User: The target is a DUF2480 family protein from the Bacteroidota/Chlorobiota group.

Target sequence: MATKPLVNKVKSSGKLTTLDMEQWLKGVPVKSFDLKPLLFKEMIAKEDHFNEQLAALDLEDYQRAVVAIRCSIDTIIPTWAWLKPIPLLHEAGATYVHIGEPQDAKHAFISSKIYTTDWSPYEGKNVIIKGCSHEAISDDLYGLVLQRVSSVASKVMIGEACSNVPLFKK

Starting nanobody, numbered sequentially along its chain: QVQLQESGGGLVQPGGSLRLSCAASGSISSNSQMGWYRQAPGKQREPVAISLSEGSPVYAEPVKGRFTISRDNAQNKVYLQMNSLKPEDTAVYYCWLLESDEDELSWGQGTQVTVSS

Folding the sequences together gives this model.
Amino acid sequence: MATKPLVNKVKSSGKLTTLDMEQWLKGVPVKSFDLKPLLFKEMIAKEDHFNEQLAALDLEDYQRAVVAIRCSIDTIIPTWAWLKPIPLLHEAGATYVHIGEPQDAKHAFISSKIYTTDWSPYEGKNVIIKGCSHEAISDDLYGLVLQRVSSVASKVMIGEACSNVPLFKK
Amino acid sequence: QVQLQESGGGLVQPGGSLRLSCAASGSISSNSQMGWYRQAPGKQREPVAISLSEGSPVYAEPVKGRFTISRDNAQNKVYLQMNSLKPEDTAVYYCWLLESDEDELSWGQGTQVTVSS
Repeated sequence: MATKPLVNKVKSSGKLTTLDMEQWLKGVPVKSFDLKPLLFKEMIAKEDHFNEQLAALDLEDYQRAVVAIRCSIDTIIPTWAWLKPIPLLHEAGATYVHIGEPQDAKHAFISSKIYTTDWSPYEGKNVIIKGCSHEAISDDLYGLVLQRVSSVASKVMIGEACSNVPLFKK
Repeated sequence: QVQLQESGGGLVQPGGSLRLSCAASGSISSNSQMGWYRQAPGKQREPVAISLSEGSPVYAEPVKGRFTISRDNAQNKVYLQMNSLKPEDTAVYYCWLLESDEDELSWGQGTQVTVSS
């Protein structure tokens, strides 16, 4: 689902806008989906066993979540086993599904938001990209969002977590 | 219950090659999965390769590009060709078999592979 960029009004000028990528994570749990319980003897991806165990799961807890599909045991997982839970997790209402660890899933989700966001509301604006002390948003995501927003904005600045850059003074 | 016997292990220098063989005592169905695990001293068993009934074999990351699993259903055998061997490949290698209708994995007794100067 595409969402509009988050906008904060700082002054009455109407041209200044704050972009806060952390708001995409607000209210969005990050959860692991472990393949281990679906494996025969917790070791082997045996298709009929896997399907049976997967069908017995209650996936309600994954609603609105960013889901990381992983396997907590060191074994070979064929591609079909990585993929089979994905349609079911989406059907259950997952916001985003990623094969990998939870931190990588969070990163992939934010990247997906940067790519799918309609940036036209930022046209002609002076934009502050809000710096974030939260470790979920890495420098490469700030670089990615800068590239997107600078294509439409008049001016782009970065606000660091421990400092404010005055935008307008009376 | 099918019996499995590995052979072909031994001592080899780094960069060398070995071919492991696993012979089954009876017919192996075309729907079975067969594969290899290995266990180094003081470590848990870890996967090496799987021969699926359909599709391409699947390999553990440390052995991709160096090892090749194959099977010969007519002879009731599975093979592991191990190339570009490294000291970290030193382990006991176990063949396993899972028939589609079985509740248990069949395991071989293992064959020692030692990669050392």

All structures and binding effects discussed here are predictions, not measurements.

Is L98W+D103G in the nanobody harmful or helpful?

Advisor: Harmful, the predictions suggest, so the starting sequence remains the template. In the binder's CDR3, L98 rests against target F40, I44 and K46, while D103 grazes F40 and K41. The variant cannot be placed reliably on the target. Tryptophan may be too bulky there, or glycine may loosen the loop.

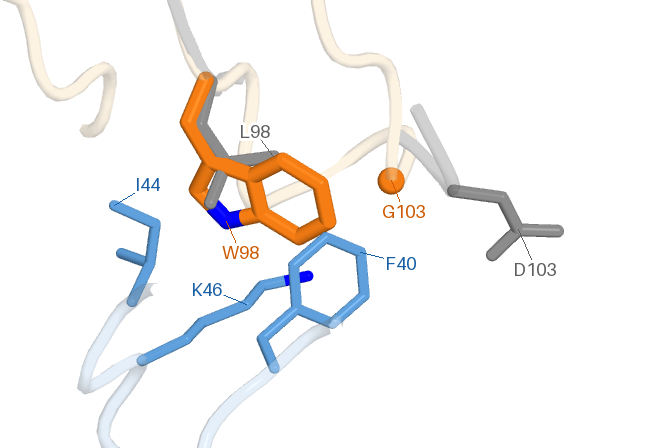
L98W+D103G, laid onto the template's pose near target F40, I44 and K46, with old side chains gray, new ones orange and target residues blue. Each close-up shows one of several predicted models, with close polar atoms joined by dashes; a bond that most other predictions lack is treated as absent in the text.

User: Which binds more tightly, L98P+E104I or the template?

Advisor: The template is predicted to, and it stays. Binder E104 only brushes target F40, but L98 again gives up its hydrophobic contacts, and no dependable binding mode emerges. Proline reaches less far than leucine and could also distort CDR3.

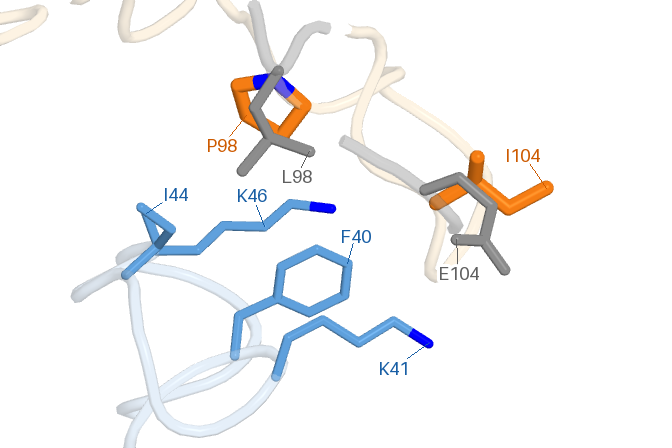
L98P+E104I beside target F40, K41, I44 and K46.

User: Is Y59M+S100D+D103Y worth synthesizing for tighter binding?

Advisor: No, it is expected to bind worse. In the template, Y59 of CDR2 skims target I76, the S100 backbone hydrogen-bonds to target K46, and D103 lies near F40 and K41. The variant's placement is too uncertain to show which mutation hurts.

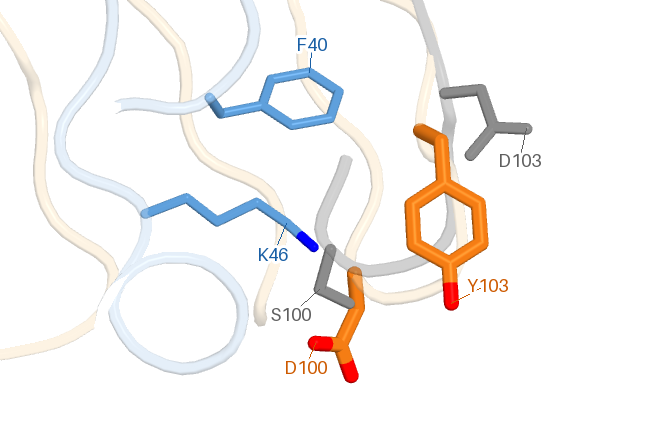
D103Y and S100D beside target F40 and K46.

User: Would dropping Q33Y+V58Q from the panel mean missing a better binder?

Advisor: Yes, keep it: predicted binding is far better, and it becomes the template. In CDR1, Q33 scarcely reaches the target, whereas Y33 lies against target F40, I44 and K46. An aromatic ring plausibly suits these nonpolar surfaces, including the lysine's carbon chain. In CDR2, Q58 keeps valine's contact with target I76, reaches P78 and hydrogen-bonds to the A45 backbone.

The binder also shifts, moving its Y37 hydrogen bond from target T75 to the D74 backbone and easing its E46 away from the similarly charged D74. Neither mutation can claim the gain alone.

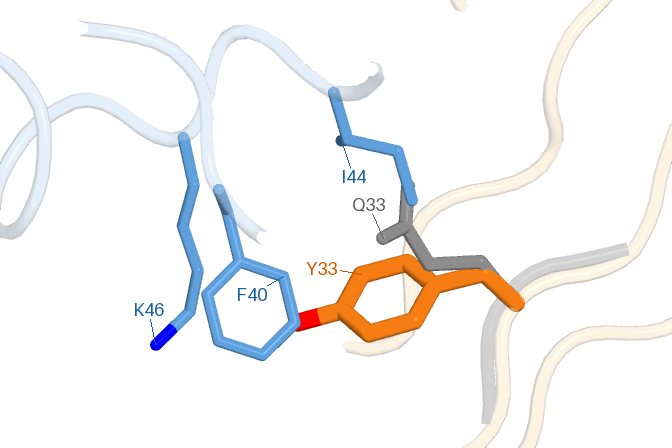
Q33Y beside target F40, I44 and K46, with the old binder laid onto the new pose.

User: Does L52W+E102T enhance binding?

Advisor: Yes, in the model it does, and both mutations join the template. L52 in CDR2 hardly meets target I44, while W52 settles against target P78, a favorable kind of ring-to-ring contact. T102 loses the backbone hydrogen bond that E102 makes to target K41.

Elsewhere, binder Q58 switches its hydrogen bond to the target I77 backbone, Y33 leaves F40, Y37 returns to T75, and E46 nears D74 again. The tryptophan is an appealing explanation, but it is not tested separately.

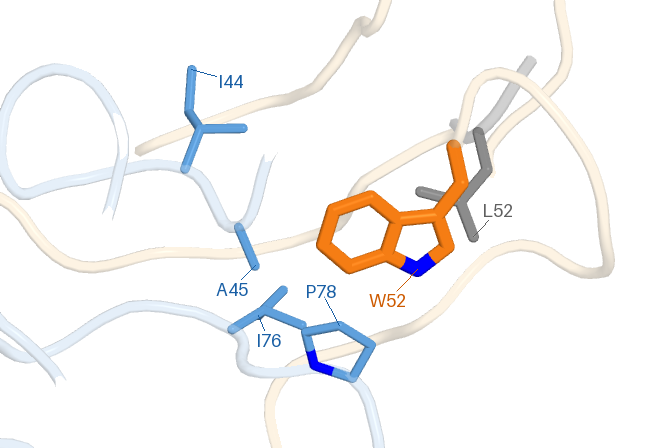
L52W beside target I44, A45, I76 and P78, with the old binder laid onto the new pose.

User: Does Y59M+W96Q+L98Y help or harm?

Advisor: It harms predicted binding greatly, so the template stands. Binder W96 covers target M43 and I44, next to L98 on F40, I44 and K46, while Y59 is peripheral. The variant finds no convincing fit, perhaps because a polar glutamine and a larger tyrosine disrupt that hydrophobic cluster.

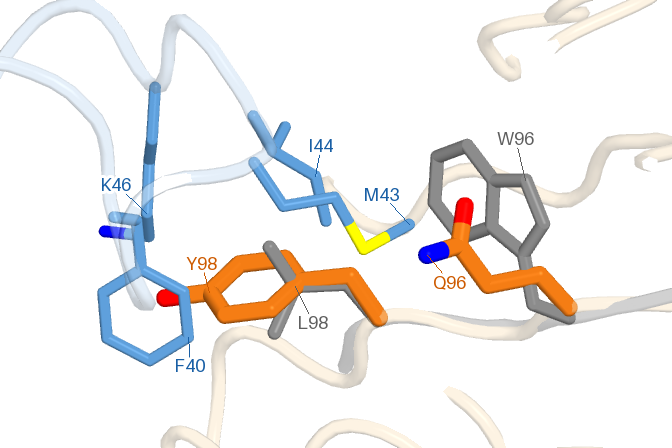
L98Y and W96Q, laid onto the template's pose near target F40, M43, I44 and K46.

User: Between Y33S+D103Y and the template, which is the tighter binder?

Advisor: The template, by a wide predicted margin. Its Y33 leans on target K46, and its D103 now touches target F40 and forms a salt bridge with K46. Serine lacks the ring and tyrosine lacks the charge, so two holds on one lysine go together. That may be why the variant has no trustworthy pose.

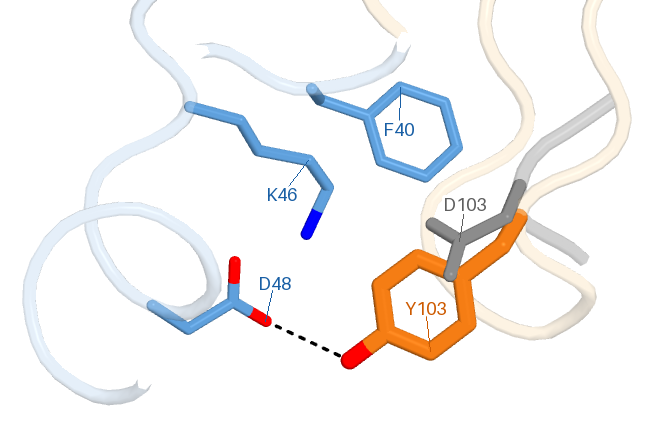
D103Y beside target F40, K46 and D48.

User: If I want tighter binding, should I make S29L+N31D+S100D?

Advisor: Probably not; computed binding looks about the same, and the template is kept. Binder positions 29 and 31 in CDR1 stay clear of the target. S100 only grazes target K46, whereas D100 makes a salt bridge and a backbone hydrogen bond with it. However, D100 also approaches target D48, and that repulsion may offset the attraction.

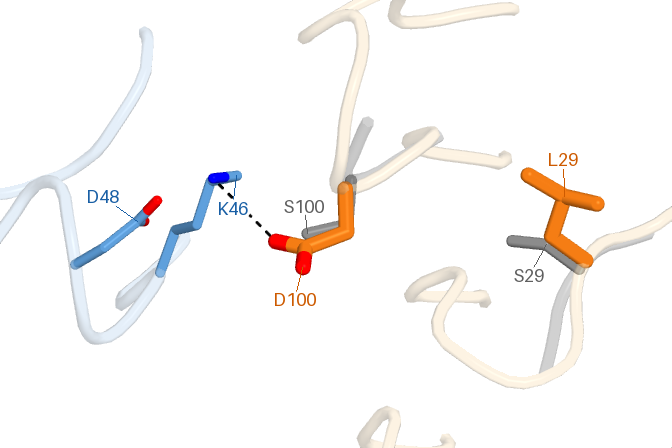
S100D and S29L, with target K46 and D48.

User: I'm tempted to skip S29L+S53P+S100D. Would I miss a better binder?

Advisor: Yes, it is predicted to bind better and becomes the template. D100 again engages target K46 near D48, and neither position 29 nor 53 has a lasting target contact, before or after. Binder Y33 gains a hydrogen bond to the target E47 backbone.

The previous design shares S29L+S100D without improving, so the difference lies in adding S53P or omitting N31D. Proline might steady CDR2 beside W52, but the contacts don't settle this.

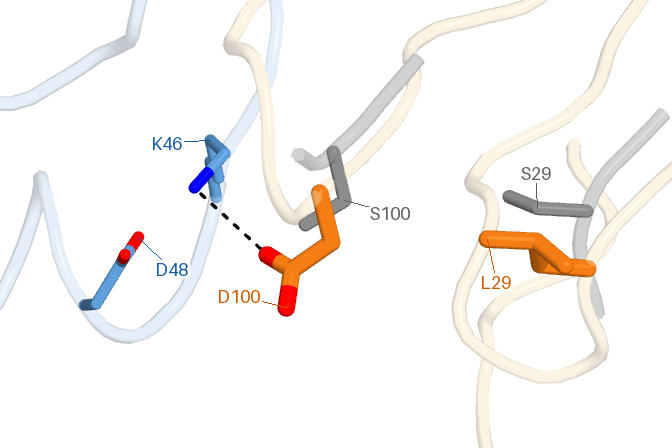
S100D and S29L in this design, with target K46 and D48.

User: Does E54G+S56I strengthen binding?

Advisor: No, modelled binding is essentially unaltered, and neither mutation is adopted. Both CDR2 positions remain off the interface, so the added hydrophobic side chain has no target surface to cover.

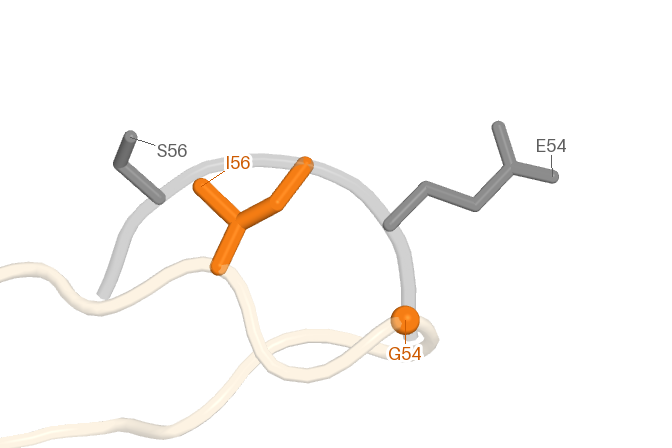
E54G+S56I, with no target residue close enough to draw.

User: Is N31D+S32D+E99K helpful or harmful?

Advisor: Neither, going by the prediction, so the template holds. Binder positions 31 and 32 do not engage the target, and position 99 only skims target K46 with either charge. Binder W52 picks up target I76 without evident benefit. These charges are probably too peripheral to matter.

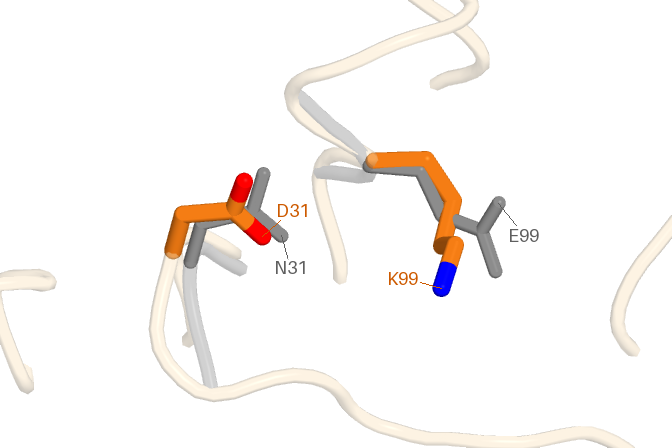
E99K and N31D, with no target residue near enough to show.

User: How does Y33Q+E54G compare with the template?

Advisor: The template is expected to bind far more tightly and is retained. Its Y33 contacts target I44 and K46 and hydrogen-bonds to the E47 backbone, while Q33 manages only a hydrogen bond to the A45 backbone. Binder W96 also loses target M43, and D100 loses its backbone bond to K46. Since E54G makes no contact and is tolerated alongside S56I, losing the tyrosine is the likely cause.

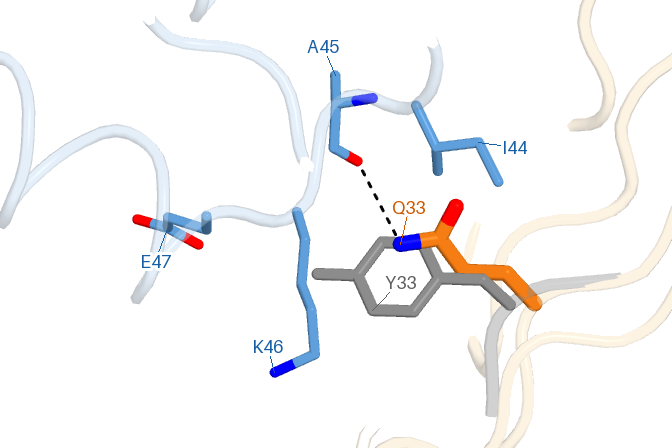
Y33Q beside target I44, A45, K46 and E47.

User: Is Y59K+L98G+D100P worth making?

Advisor: No, its predicted binding is far worse. Binder position 59 still only brushes target I76, but G98 gives up all of leucine's contacts with F40, I44 and K46. P100 keeps the backbone hydrogen bond to K46, yet the salt bridges from both D100 and D103 disappear. New backbone bonds from binder T102 and D103, and L105 reaching target F40, apparently cannot compensate.

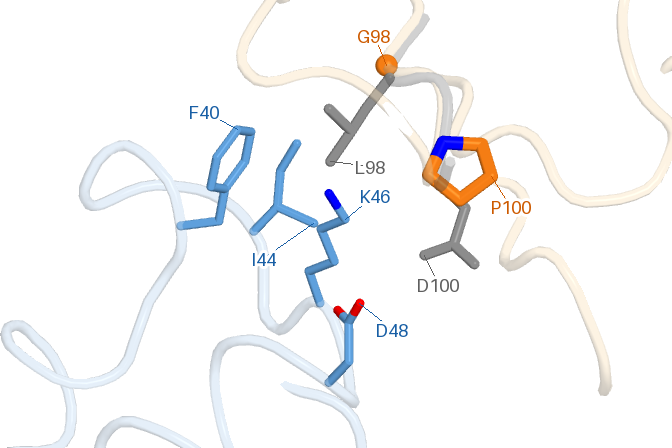
D100P and L98G beside target F40, I44, K46 and D48.

User: Would leaving out N31D+M34A cost me a better binder?

Advisor: No, it should bind about the same by prediction, and the template is unchanged. Neither CDR1 position holds a target contact before or after mutation, which fits the lack of effect.

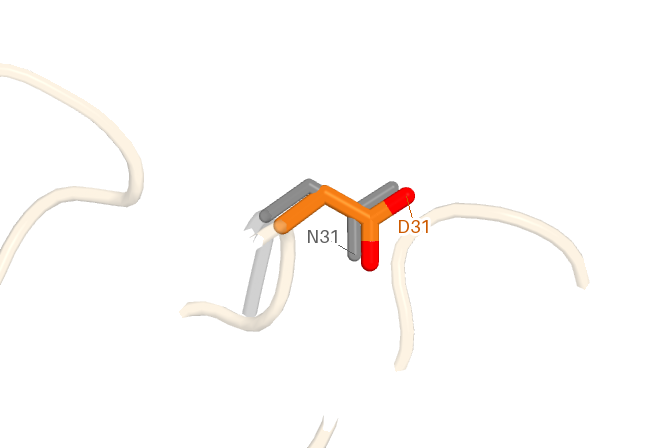
N31D, with no target residue within drawing range.

User: Does Q58Y+W96V+D103L improve binding?

Advisor: No, it sharply reduces computed binding. In the template, Q58 touches target I76 and hydrogen-bonds to the I77 backbone, W96 spans M43 and I44, and D103 meets F40 and pairs with K46. The variant cannot be positioned with any certainty. Losing an amide, a broad ring and a charge could each contribute.

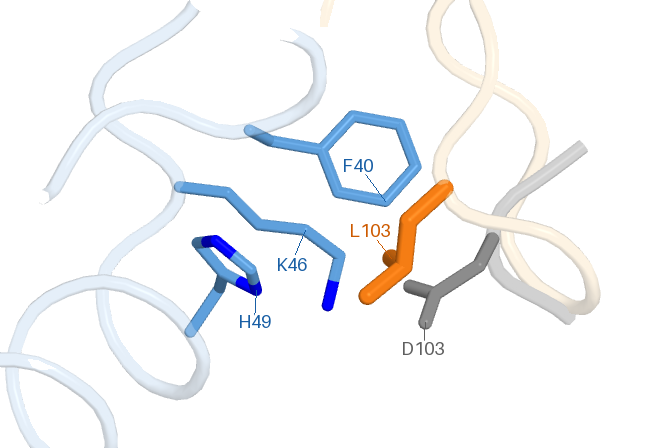
D103L, laid onto the template's pose near target F40, K46 and H49.

User: Which design is best overall?

Advisor: The template carrying S29L+Q33Y+L52W+S53P+V58Q+S100D+E102T. It is predicted to bind far better than the start, with a confidently modelled interface.

Its sequence: QVQLQESGGGLVQPGGSLRLSCAASGSILSNSYMGWYRQAPGKQREPVAISWPEGSPQYAEPVKGRFTISRDNAQNKVYLQMNSLKPEDTAVYYCWLLEDDTDELSWGQGTQVTVSS

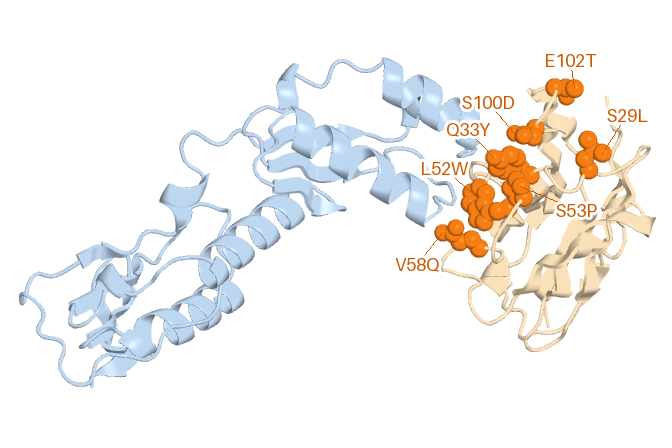
The final complex, with the target pale blue, the binder pale orange and side chains that differ from the start as orange spheres.

User: What does this target want from a binder?

Advisor: The predictions favor covering two target loop segments. On the first, F40 to K46, they favor tyrosine at binder position 33, tryptophan at 96 and leucine at 98, with framework Y37 and W107 against target M43. Aspartates at binder 100 and 103 pair with target K46, although D100 is not shown to help by itself.

On the second, target D74 to P78, they favor nonpolar contact from binder P47, I50 and W52, plus hydrogen bonds from Y37 and Q58.

They argue against replacing binder Y33 with a smaller polar residue, or changing W96, L98 or D103. Every such design has weaker predicted binding, though each carries other mutations too. Changes at binder 31, 32, 34, 54, 56 and 99 offer no apparent gain. The best-supported strategy is to keep the hydrophobic cover over target F40, M43 and I44, and to meet K46 with both an aromatic ring and negative charge.